# Antibody swaps on the phage PhiH1 repressor protein

The surface that the starting antibody covered on the phage PhiH1 repressor protein was mostly helical, mixing acidic and amide side chains with aromatic and small nonpolar ones. Every structure and outcome here was computed, by comparing modelled interfaces, and none was measured.

Target: MKPADTYILEFMAQTQAKLKPASIALNVPYSPNWVGQRCRELAKRGLLEHDSENGAYTITENGISVAEREIDAGELEDDGDEE

Starting heavy (VH) and light (VL) variable domains: VH: EVQLQESGPSLVKPSQTLSLTCSVTGDSIRKGGASWIRKFPGNKLEYMGYIMLSGAAIYHPSLKSRISITRDTSKNQHYLQLSSVTTEDTATYYCANFFLKYWGEGTLVTVSA VL: DIVLTQSPATLSVTPGDSVSLSCRASQSVSNRLHWYQQKSHESPRLLIKYKSPSLSGIPSRFSGSGSGTDFTLSINSVETEDFGMYFCQQSKPVIWTFGGGTKLEIK

Modelled complex:
Amino acid sequence: MKPADTYILEFMAQTQAKLKPASIALNVPYSPNWVGQRCRELAKRGLLEHDSENGAYTITENGISVAEREIDAGELEDDGDEE
Amino acid sequence: EVQLQESGPSLVKPSQTLSLTCSVTGDSIRKGGASWIRKFPGNKLEYMGYIMLSGAAIYHPSLKSRISITRDTSKNQHYLQLSSVTTEDTATYYCANFFLKYWGEGTLVTVSA
Amino acid sequence: DIVLTQSPATLSVTPGDSVSLSCRASQSVSNRLHWYQQKSHESPRLLIKYKSPSLSGIPSRFSGSGSGTDFTLSINSVETEDFGMYFCQQSKPVIWTFGGGTKLEIK
């Protein structure tokens, strides 16, 4: 988990909408390019679902559960390798 | 473990702005957003809104014209402002984390002439 | 707004009884329905996140079921500490809402 992932998952869990990385990036303190990279990684982990035809993502039930654990349990990595 | 505590005036006059502070403390630093909820006389709960890690806030549509939720991350505090209050805004106000697992003790605010 | 209707408004039972509390949504919330307990002079306590998994520290006698619009909180063998208010809450966009509550009281 990278720090941006917490921001992305929190926002996607709140909205529960289908959004492109550029739209997500308007709502988190990271570049659209970095958000796009993190969204692809989160989709590989099954935390987001990728709509490849529209280039958009939605949060999965697993993604919501992980967001709850990371935000609630304080189990985030803090090595802080941010871009 | 996370601890939340509301503070602010217990009595507000109609037409004034209700201002509350949520102070967050605990064993570990919170990295999530915060929610504000109120409980009316008669045990009705209303989710008022939420502020995200980014500082963006989402509000209940019925409150959107009167509500402001802000934060000061250096103090670990979240703030609620509700303008133009009426007696119908009399309630116990709670702050909580985003997923509503950790709640403050609540503070009763009475709106009366 | 999604309206959550809880029934009954009050349920009077004897310790040891098994009970079911109903929450109905005005439109589908899929499985995004949660349950809270609130005792006198306390803040709400999250019991069930989504329809099923019990949270750490919540007694196994509490369980949630249902999906879509009809949800149930079950309490198997009610204990004296279980009396109080129970609220359902939905977490679909645009904004989250609570049900009106069910009061569980001793008969």
């Amino acid at each position: 988990m990278k720090p941006a992932d917490t921001y992305i998952l929190e926002f996607m869990a709140q909205t529960q909408a289908k959004l492109k990385p550029a739209s997500i990036a308007l709502n988190v303190p990271y570049s659209p390019n970095w958000v796009g990279q993190r969204c692809r990684e989160l989709a590989k982990r099954g935390l987001l679902e990728h709509d490849s035809e529209n280039g958009a993502y939605t949060i999965t039930e697993n993604g919501i559960s992980v967001a709850e654990r990371e935000i609630d349990a304080g189990e985030l990595e803090d090595d802080g390798d941010e871009e | 473990e996370v601890q939340l505590q509301e503070s602010g005036p217990s009595l507000v006059k109609p037409s004034q702005t209700l201002s509350l502070t949520c102070s967050v403390t605990g064993d570990s630093i919170r990295k999530g957003g915060a929610s504000w909820i109120r409980k009316f006389p008669g045990n009705k709960l209303e989710y008022m809104g939420y502020i995200m890690l980014s500082g963006a806030a989402i509000y209940h549509p019925s409150l959107k014209s009167r509500i402001s939720i802000t934060r000061d991350t250096s103090k670990n505090q979240h703030y609620l402002q509700l303008s133009s209050v009426t007696t119908e805004d009399t309630a116990t106000y709670y702050c909580a984390n985003f997923f509503l697992k950790y709640w403050g003790e609540g503070t009763l605010v009475t709106v009366s002439a | 707004d999604i309206v959550l209707t809880q029934s009954p408004a009050t349920l009077s039972v004897t310790p040891g009884d098994s009970v079911s509390l109903s929450c109905r949504a005005s439109q589908s919330v899929s499985n995004r329905l949660h349950w809270y307990q609130q005792k006198s002079h306390e803040s709400p306590r999250l019991l069930i996140k989504y329809k099923s998994p019990s949270l750490s520290g919540i007694p196994s006698r509490f369980s949630g079921s249902g999906s879509g619009t009809d949800f149930t909180l079950s309490i198997n063998s009610v204990e004296t500490e279980d009396f109080g208010m129970y609220f359902c809450q939905q977490s679909k966009p645009v904004i989250w809402t609570f049900g009106g509550g069910t009061k569980l009281e001793i008969k």

Numbering runs sequentially along each chain. Binder residues are labelled heavy or light; all others are the target's. Each trial was built on and compared with the reference, the best design up to that point.

## Trial 1: heavy S54A

Heavy Ser54, in CDR-H2, only grazed Tyr7 and Asn27. With alanine, the design was predicted to bind more tightly and became the reference. The methyl group rested against Tyr7, probably suiting that ring better than a hydroxyl had.

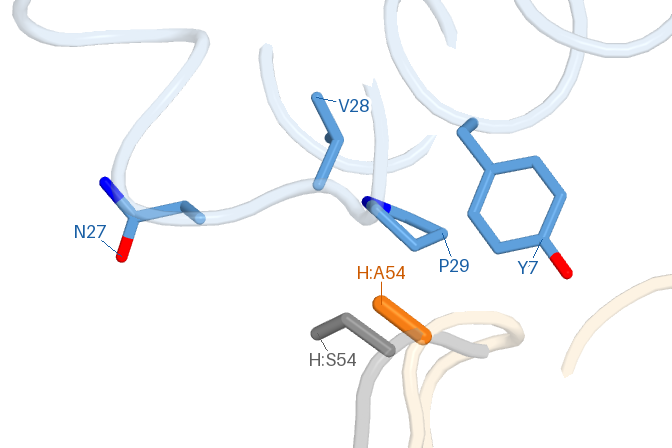
Heavy S54A near Tyr7 and Asn27, with the old side chain gray, the new one orange and target residues blue. Each close-up shows one of several predicted models, with close polar atoms joined by dashes; the description keeps to bonds found in a majority of the models.

## Trial 2: heavy M52F and F98S

Heavy Met52 (CDR-H2) lay against Phe11 and Gln14, and heavy Phe98 (CDR-H3) against Glu10 and Gln14. The pair was predicted to bind much more tightly and was carried forward.

The antibody shifted. Heavy Phe52 covered Glu10, Phe11 and Gln14, heavy Ser98 made backbone hydrogen bonds to Gln14 and Asp72, and heavy Asn97 also bonded to Asp72. Perhaps the new ring filled its site better while the smaller serine let CDR-H3 settle, but neither swap was tested alone.

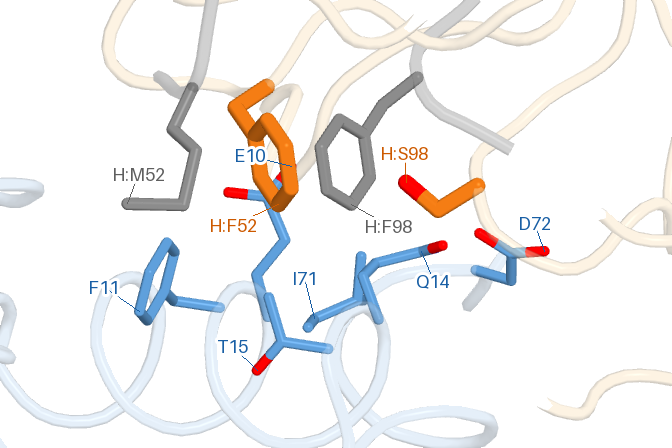
Heavy M52F and F98S with Glu10, Phe11, Gln14 and Asp72.

## Trial 3: light V29I and V94Q

Neither light Val29 (CDR-L1) nor light Val94 (CDR-L3) touched the target consistently. Predicted binding was essentially unchanged, and the reference stayed. The replacements also found no lasting partner.

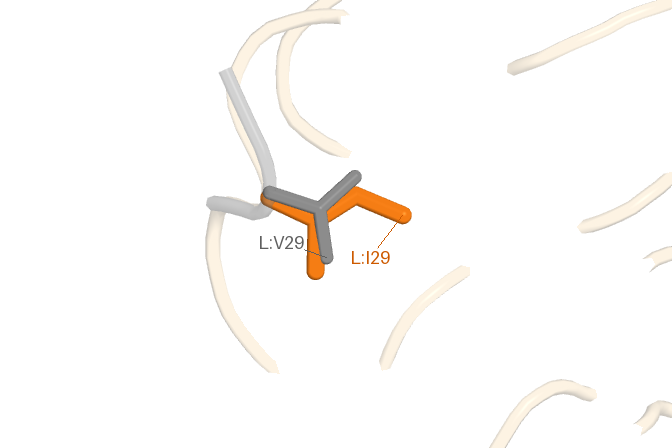
Light V29I, with no target residue close enough to draw.

## Trial 4: heavy K101R and light K92A

Heavy Lys101 (CDR-H3) leaned on Asp72, while light Lys92 (CDR-L3) had no stable contact. The variant was predicted to bind about as tightly and was set aside. The arginine kept the charge and added a backbone hydrogen bond to Asp72, and the alanine brushed Gln16, with no evident net benefit.

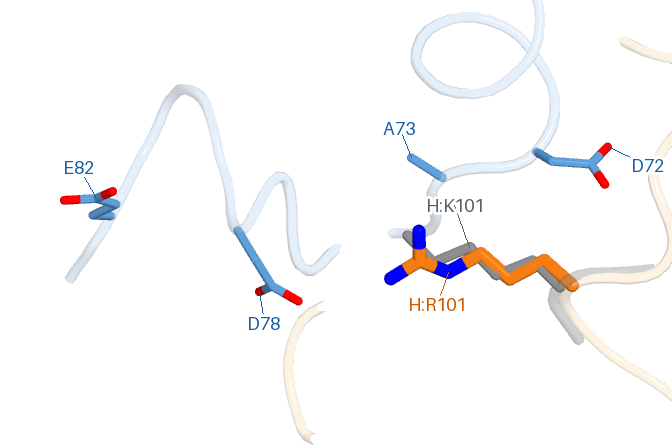
Heavy K101R near Asp72 and Ala73.

## Trial 5: heavy K101R and light S91L

The same swap beside Asp72 was paired with one at light Ser91 (CDR-L3), which made a backbone hydrogen bond to Gln16. This design was predicted to bind more weakly and was dropped. Both new residues only skimmed the target, and the Gln16 bond disappeared. Since the arginine had been tolerated before, leucine's bulk was the likelier cause.

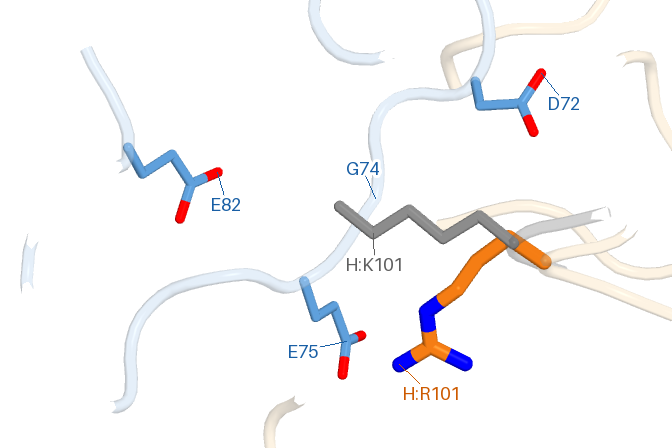
Heavy K101R near Asp72, Gly74 and Glu75.

## Trial 6: heavy K101R and light V94Q

Heavy Lys101, on Asp72, was replaced together with the unengaged light Val94. No real change in binding was predicted, so the reference held. The arginine bonded to Asp72 as in trial 4, and the glutamine again went without a partner.

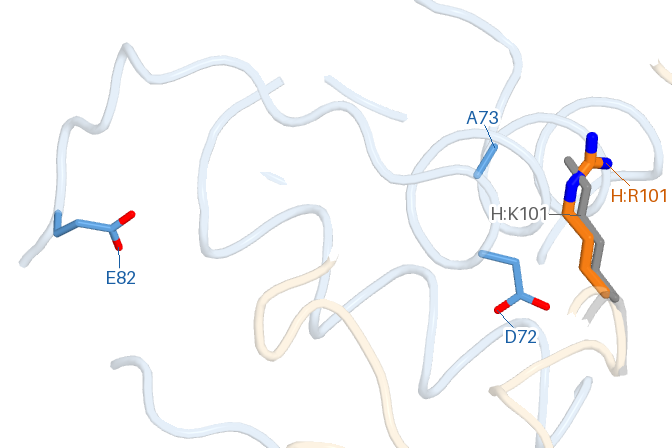
Heavy K101R beside Asp72 and Ala73.

## Trial 7: heavy S28N and A54P

Heavy Ser28 (CDR-H1) touched Glu75, and heavy Ala54 sat on Tyr7. The variant was predicted to bind far more weakly and was discarded. It could not be placed reliably on the target. Proline may have distorted CDR-H2, although the asparagine could have contributed.

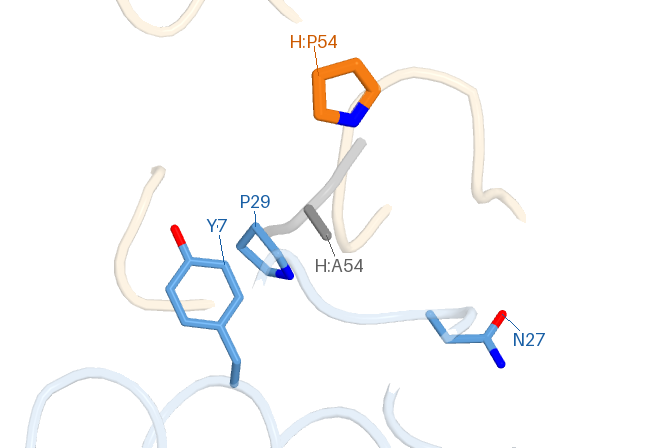
Heavy A54P, overlaid on the earlier pose, near Tyr7, Asn27 and Pro29.

## Trial 8: heavy L100N and light N31P

Heavy Leu100 (CDR-H3) made a backbone hydrogen bond to Asp72, and light Asn31 (CDR-L1) grazed Glu61. Much weaker binding was predicted, and neither swap was kept. The proline still grazed Glu61, but heavy Asn100 lost the Asp72 bond. Leucine may have held its loop in shape, or proline may have strained the neighboring light chain.

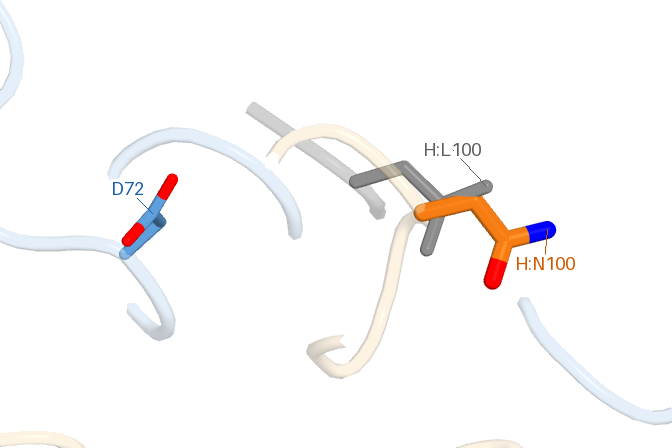
Heavy L100N near Asp72.

## Trial 9: heavy Y50R

Heavy Tyr50 (CDR-H2) hydrogen-bonded to Glu10 and pressed against both Glu10 and Gln14. With arginine, the antibody was predicted to bind far more weakly, so tyrosine stayed. Despite its positive charge, arginine left Glu10 and bonded to Gln14, and heavy Phe52 also lost touch with Glu10. A rigid ring with a well-placed hydroxyl apparently mattered more than opposite charge.

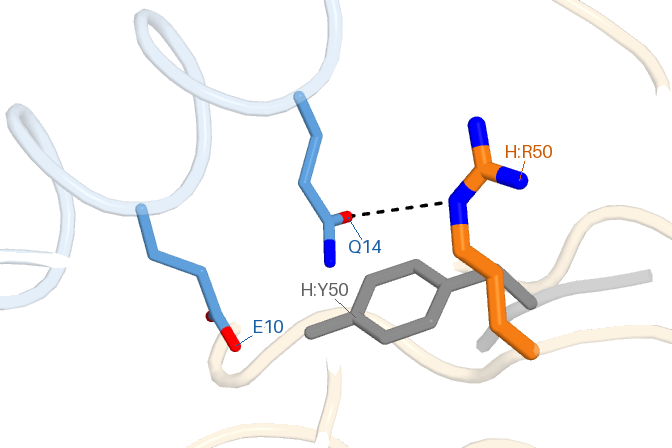
Heavy Y50R with Glu10 and Gln14.

## Trial 10: heavy F52K and light K49Y

Heavy Phe52 covered Glu10, Phe11 and Gln14, while light Lys49, in the framework, formed a salt bridge with Glu68. This pair was predicted to bind much more weakly and was abandoned. No dependable pose emerged. Losing either the aromatic packing or the charge pair could have been responsible.

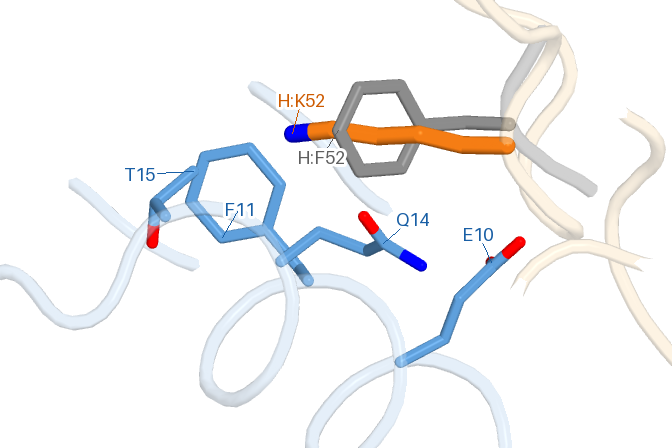
Heavy F52K, overlaid on the earlier pose, with Glu10, Phe11 and Gln14.

## Trial 11: heavy F52H and N97D

Heavy Phe52, on the Phe11 patch, was swapped along with heavy Asn97 (CDR-H3), which hydrogen-bonded to Asp72. The prediction was far weaker binding, and the reference remained. The pose was again uncertain. Histidine is smaller and more polar than phenylalanine, and aspartate would be expected to repel Asp72; either might have hurt.

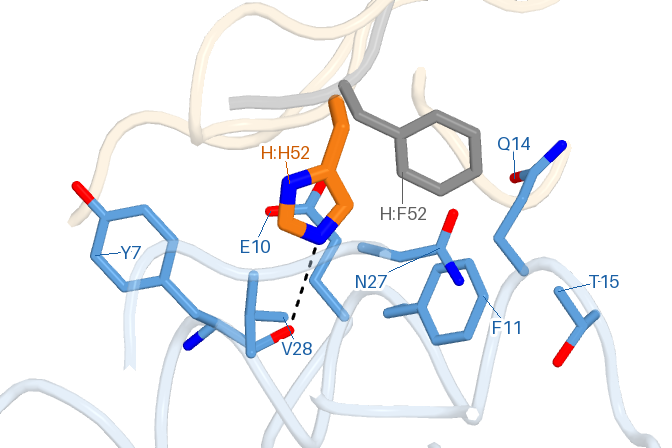
Heavy F52H near Glu10, Phe11 and Gln14.

## Trial 12: light K92A and V94Q

Light Lys92 and Val94 both lacked lasting contacts. Replacing them together gave a design predicted to bind more tightly, which became the reference.

Light Ala92 only brushed Gln16, but light Gln94 now lay against Gln14 and hydrogen-bonded to it, including backbone to backbone. Neither swap had helped with other partners. Possibly removing the lysine let CDR-L3 bring the glutamine within reach.

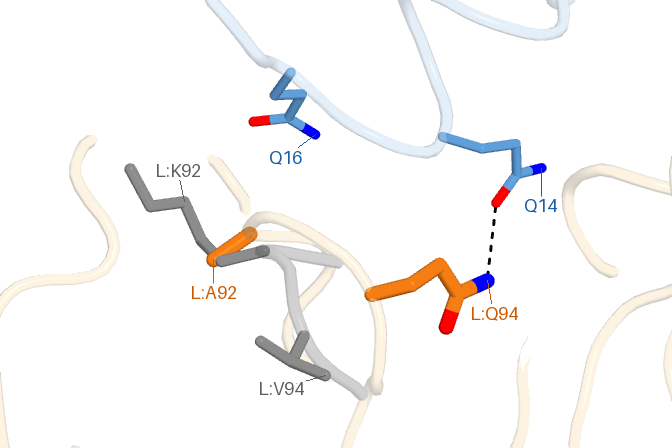
Light K92A and V94Q with Gln14 and Gln16.

## Trial 13: heavy K101R and light P93S

Heavy Lys101 still rested on Asp72, and light Pro93 (CDR-L3) on Gln16. The variant was predicted to bind far more weakly and went no further. Arginine stayed on Asp72, but serine lost Gln16, and light Gln94 lost its bonds to Gln14. Given the earlier tolerance of arginine, proline had probably been bracing CDR-L3.

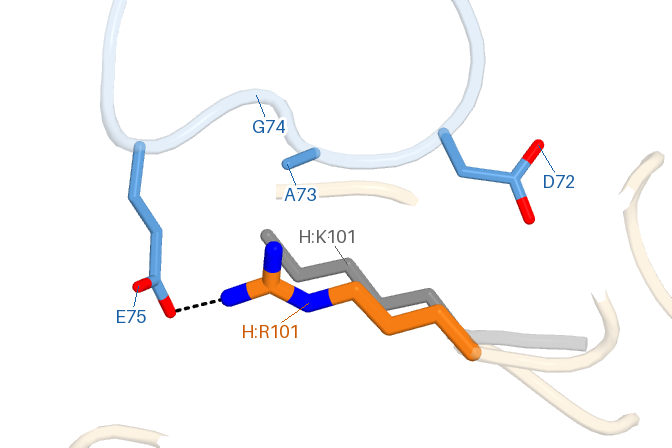
Heavy K101R with Asp72, Ala73 and Gly74.

## Trial 14: heavy F52E and F99R

Heavy Phe52 occupied the Phe11 patch. Heavy Phe99 (CDR-H3) nestled among Ala13, Ala67, Glu68, Ile71 and Asp72. Predicted binding became much weaker, and both rings were retained. The variant had no trustworthy pose. Glutamate beside Glu10 and arginine in a partly nonpolar hollow were both plausible liabilities.

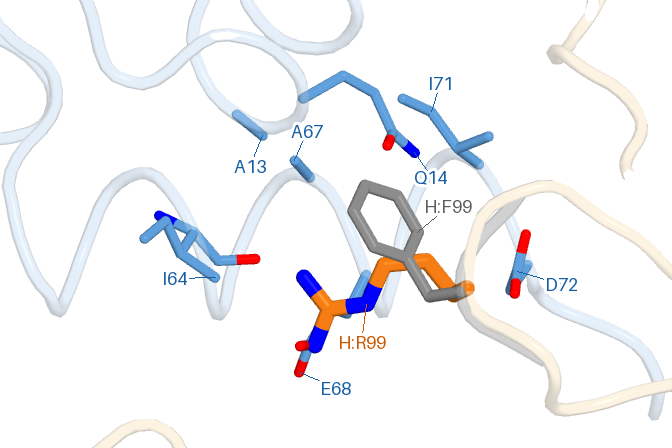
Heavy F99R, overlaid on the earlier pose, among Ala13, Ala67, Glu68, Ile71 and Asp72.

## Trial 15: heavy Y102D and light R32K

Heavy Tyr102 (CDR-H3) lay on Gly74. Light Arg32 (CDR-L1) formed a salt bridge with Glu61 and touched Ile64. The design was predicted to bind more weakly and was not adopted. The lysine bonded to Gln16 instead, the aspartate grazed Asp72, and heavy Asn97 lost its bond there. The missing salt bridge, or added negative charge near Asp72, may explain the decline.

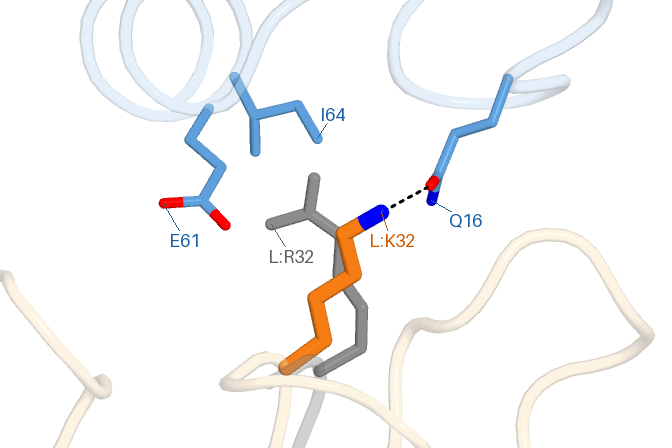
Light R32K with Gln16, Glu61 and Ile64.

## Trial 16: heavy D27G and Y50G

Heavy Asp27 (CDR-H1) had no regular partner, whereas heavy Tyr50 held Glu10 and Gln14. With both glycines, the antibody was predicted to bind much more weakly, and the reference stood. The pose moved: CDR-H1 gained contacts around Gly74, Glu75 and Asp79, while hydrogen bonds to Glu10 and Gln14 vanished. Trial 9 suggested that the missing tyrosine was the main cost.

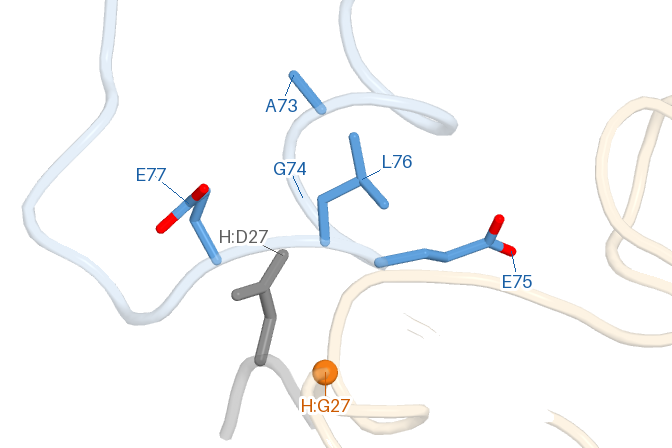
Heavy D27G near Glu75 and Leu76.

## Trial 17: heavy Y102F

Heavy Tyr102 rested on Gly74. Phenylalanine left predicted binding about the same and was not carried forward. Its ring kept that contact, so the hydroxyl seemed dispensable.

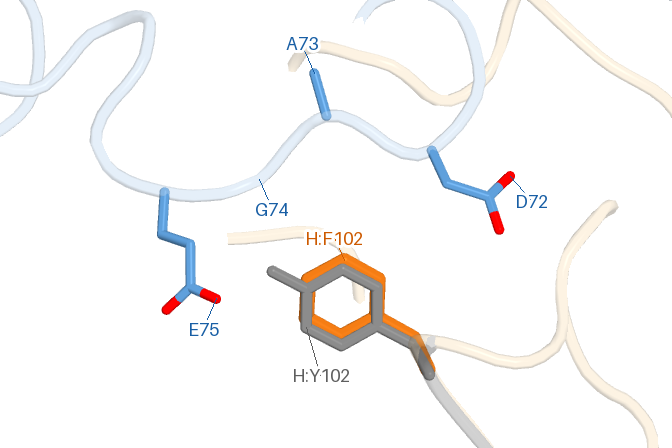
Heavy Y102F near Asp72 and Gly74.

## The final design

The best design came from trial 12 and was predicted to bind far more tightly than the start, with a confidently modelled interface. It carried heavy M52F, S54A and F98S, and light K92A and V94Q.

Final sequences: VH: EVQLQESGPSLVKPSQTLSLTCSVTGDSIRKGGASWIRKFPGNKLEYMGYIFLAGAAIYHPSLKSRISITRDTSKNQHYLQLSSVTTEDTATYYCANSFLKYWGEGTLVTVSA VL: DIVLTQSPATLSVTPGDSVSLSCRASQSVSNRLHWYQQKSHESPRLLIKYKSPSLSGIPSRFSGSGSGTDFTLSINSVETEDFGMYFCQQSAPQIWTFGGGTKLEIK

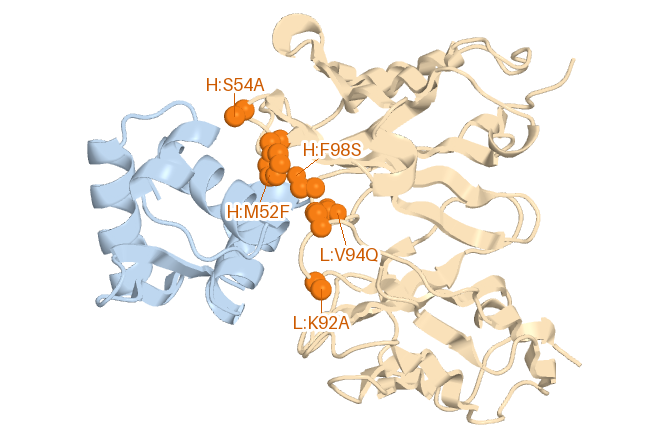
The final complex, with the target pale blue, the binder pale orange and changed side chains as orange spheres.

## What the target wanted

The predictions favored aromatic rings at the center: heavy Tyr50 bonding to Glu10, heavy Phe52 over Phe11, and heavy Phe99 against Ala13, Ala67 and Ile71. Small residues suited heavy 54, beside Tyr7, and apparently heavy 98, with heavy Asn97 and the CDR-H3 backbone holding Asp72.

In the light chain, they favored Gln94 on Gln14, accompanied by Ala92 and Pro93, with Ser91 at Gln16. Light Arg32 and Lys49 supplied positive charge for Glu61 and Glu68. Heavy 101 tolerated lysine or arginine, and heavy 102 tyrosine or phenylalanine.

The predictions argued against charged or polar replacements for the central rings, new acids near Asp72, and new prolines in contacting loops. Most of that evidence came from paired swaps, with only heavy Y50R isolating a loss.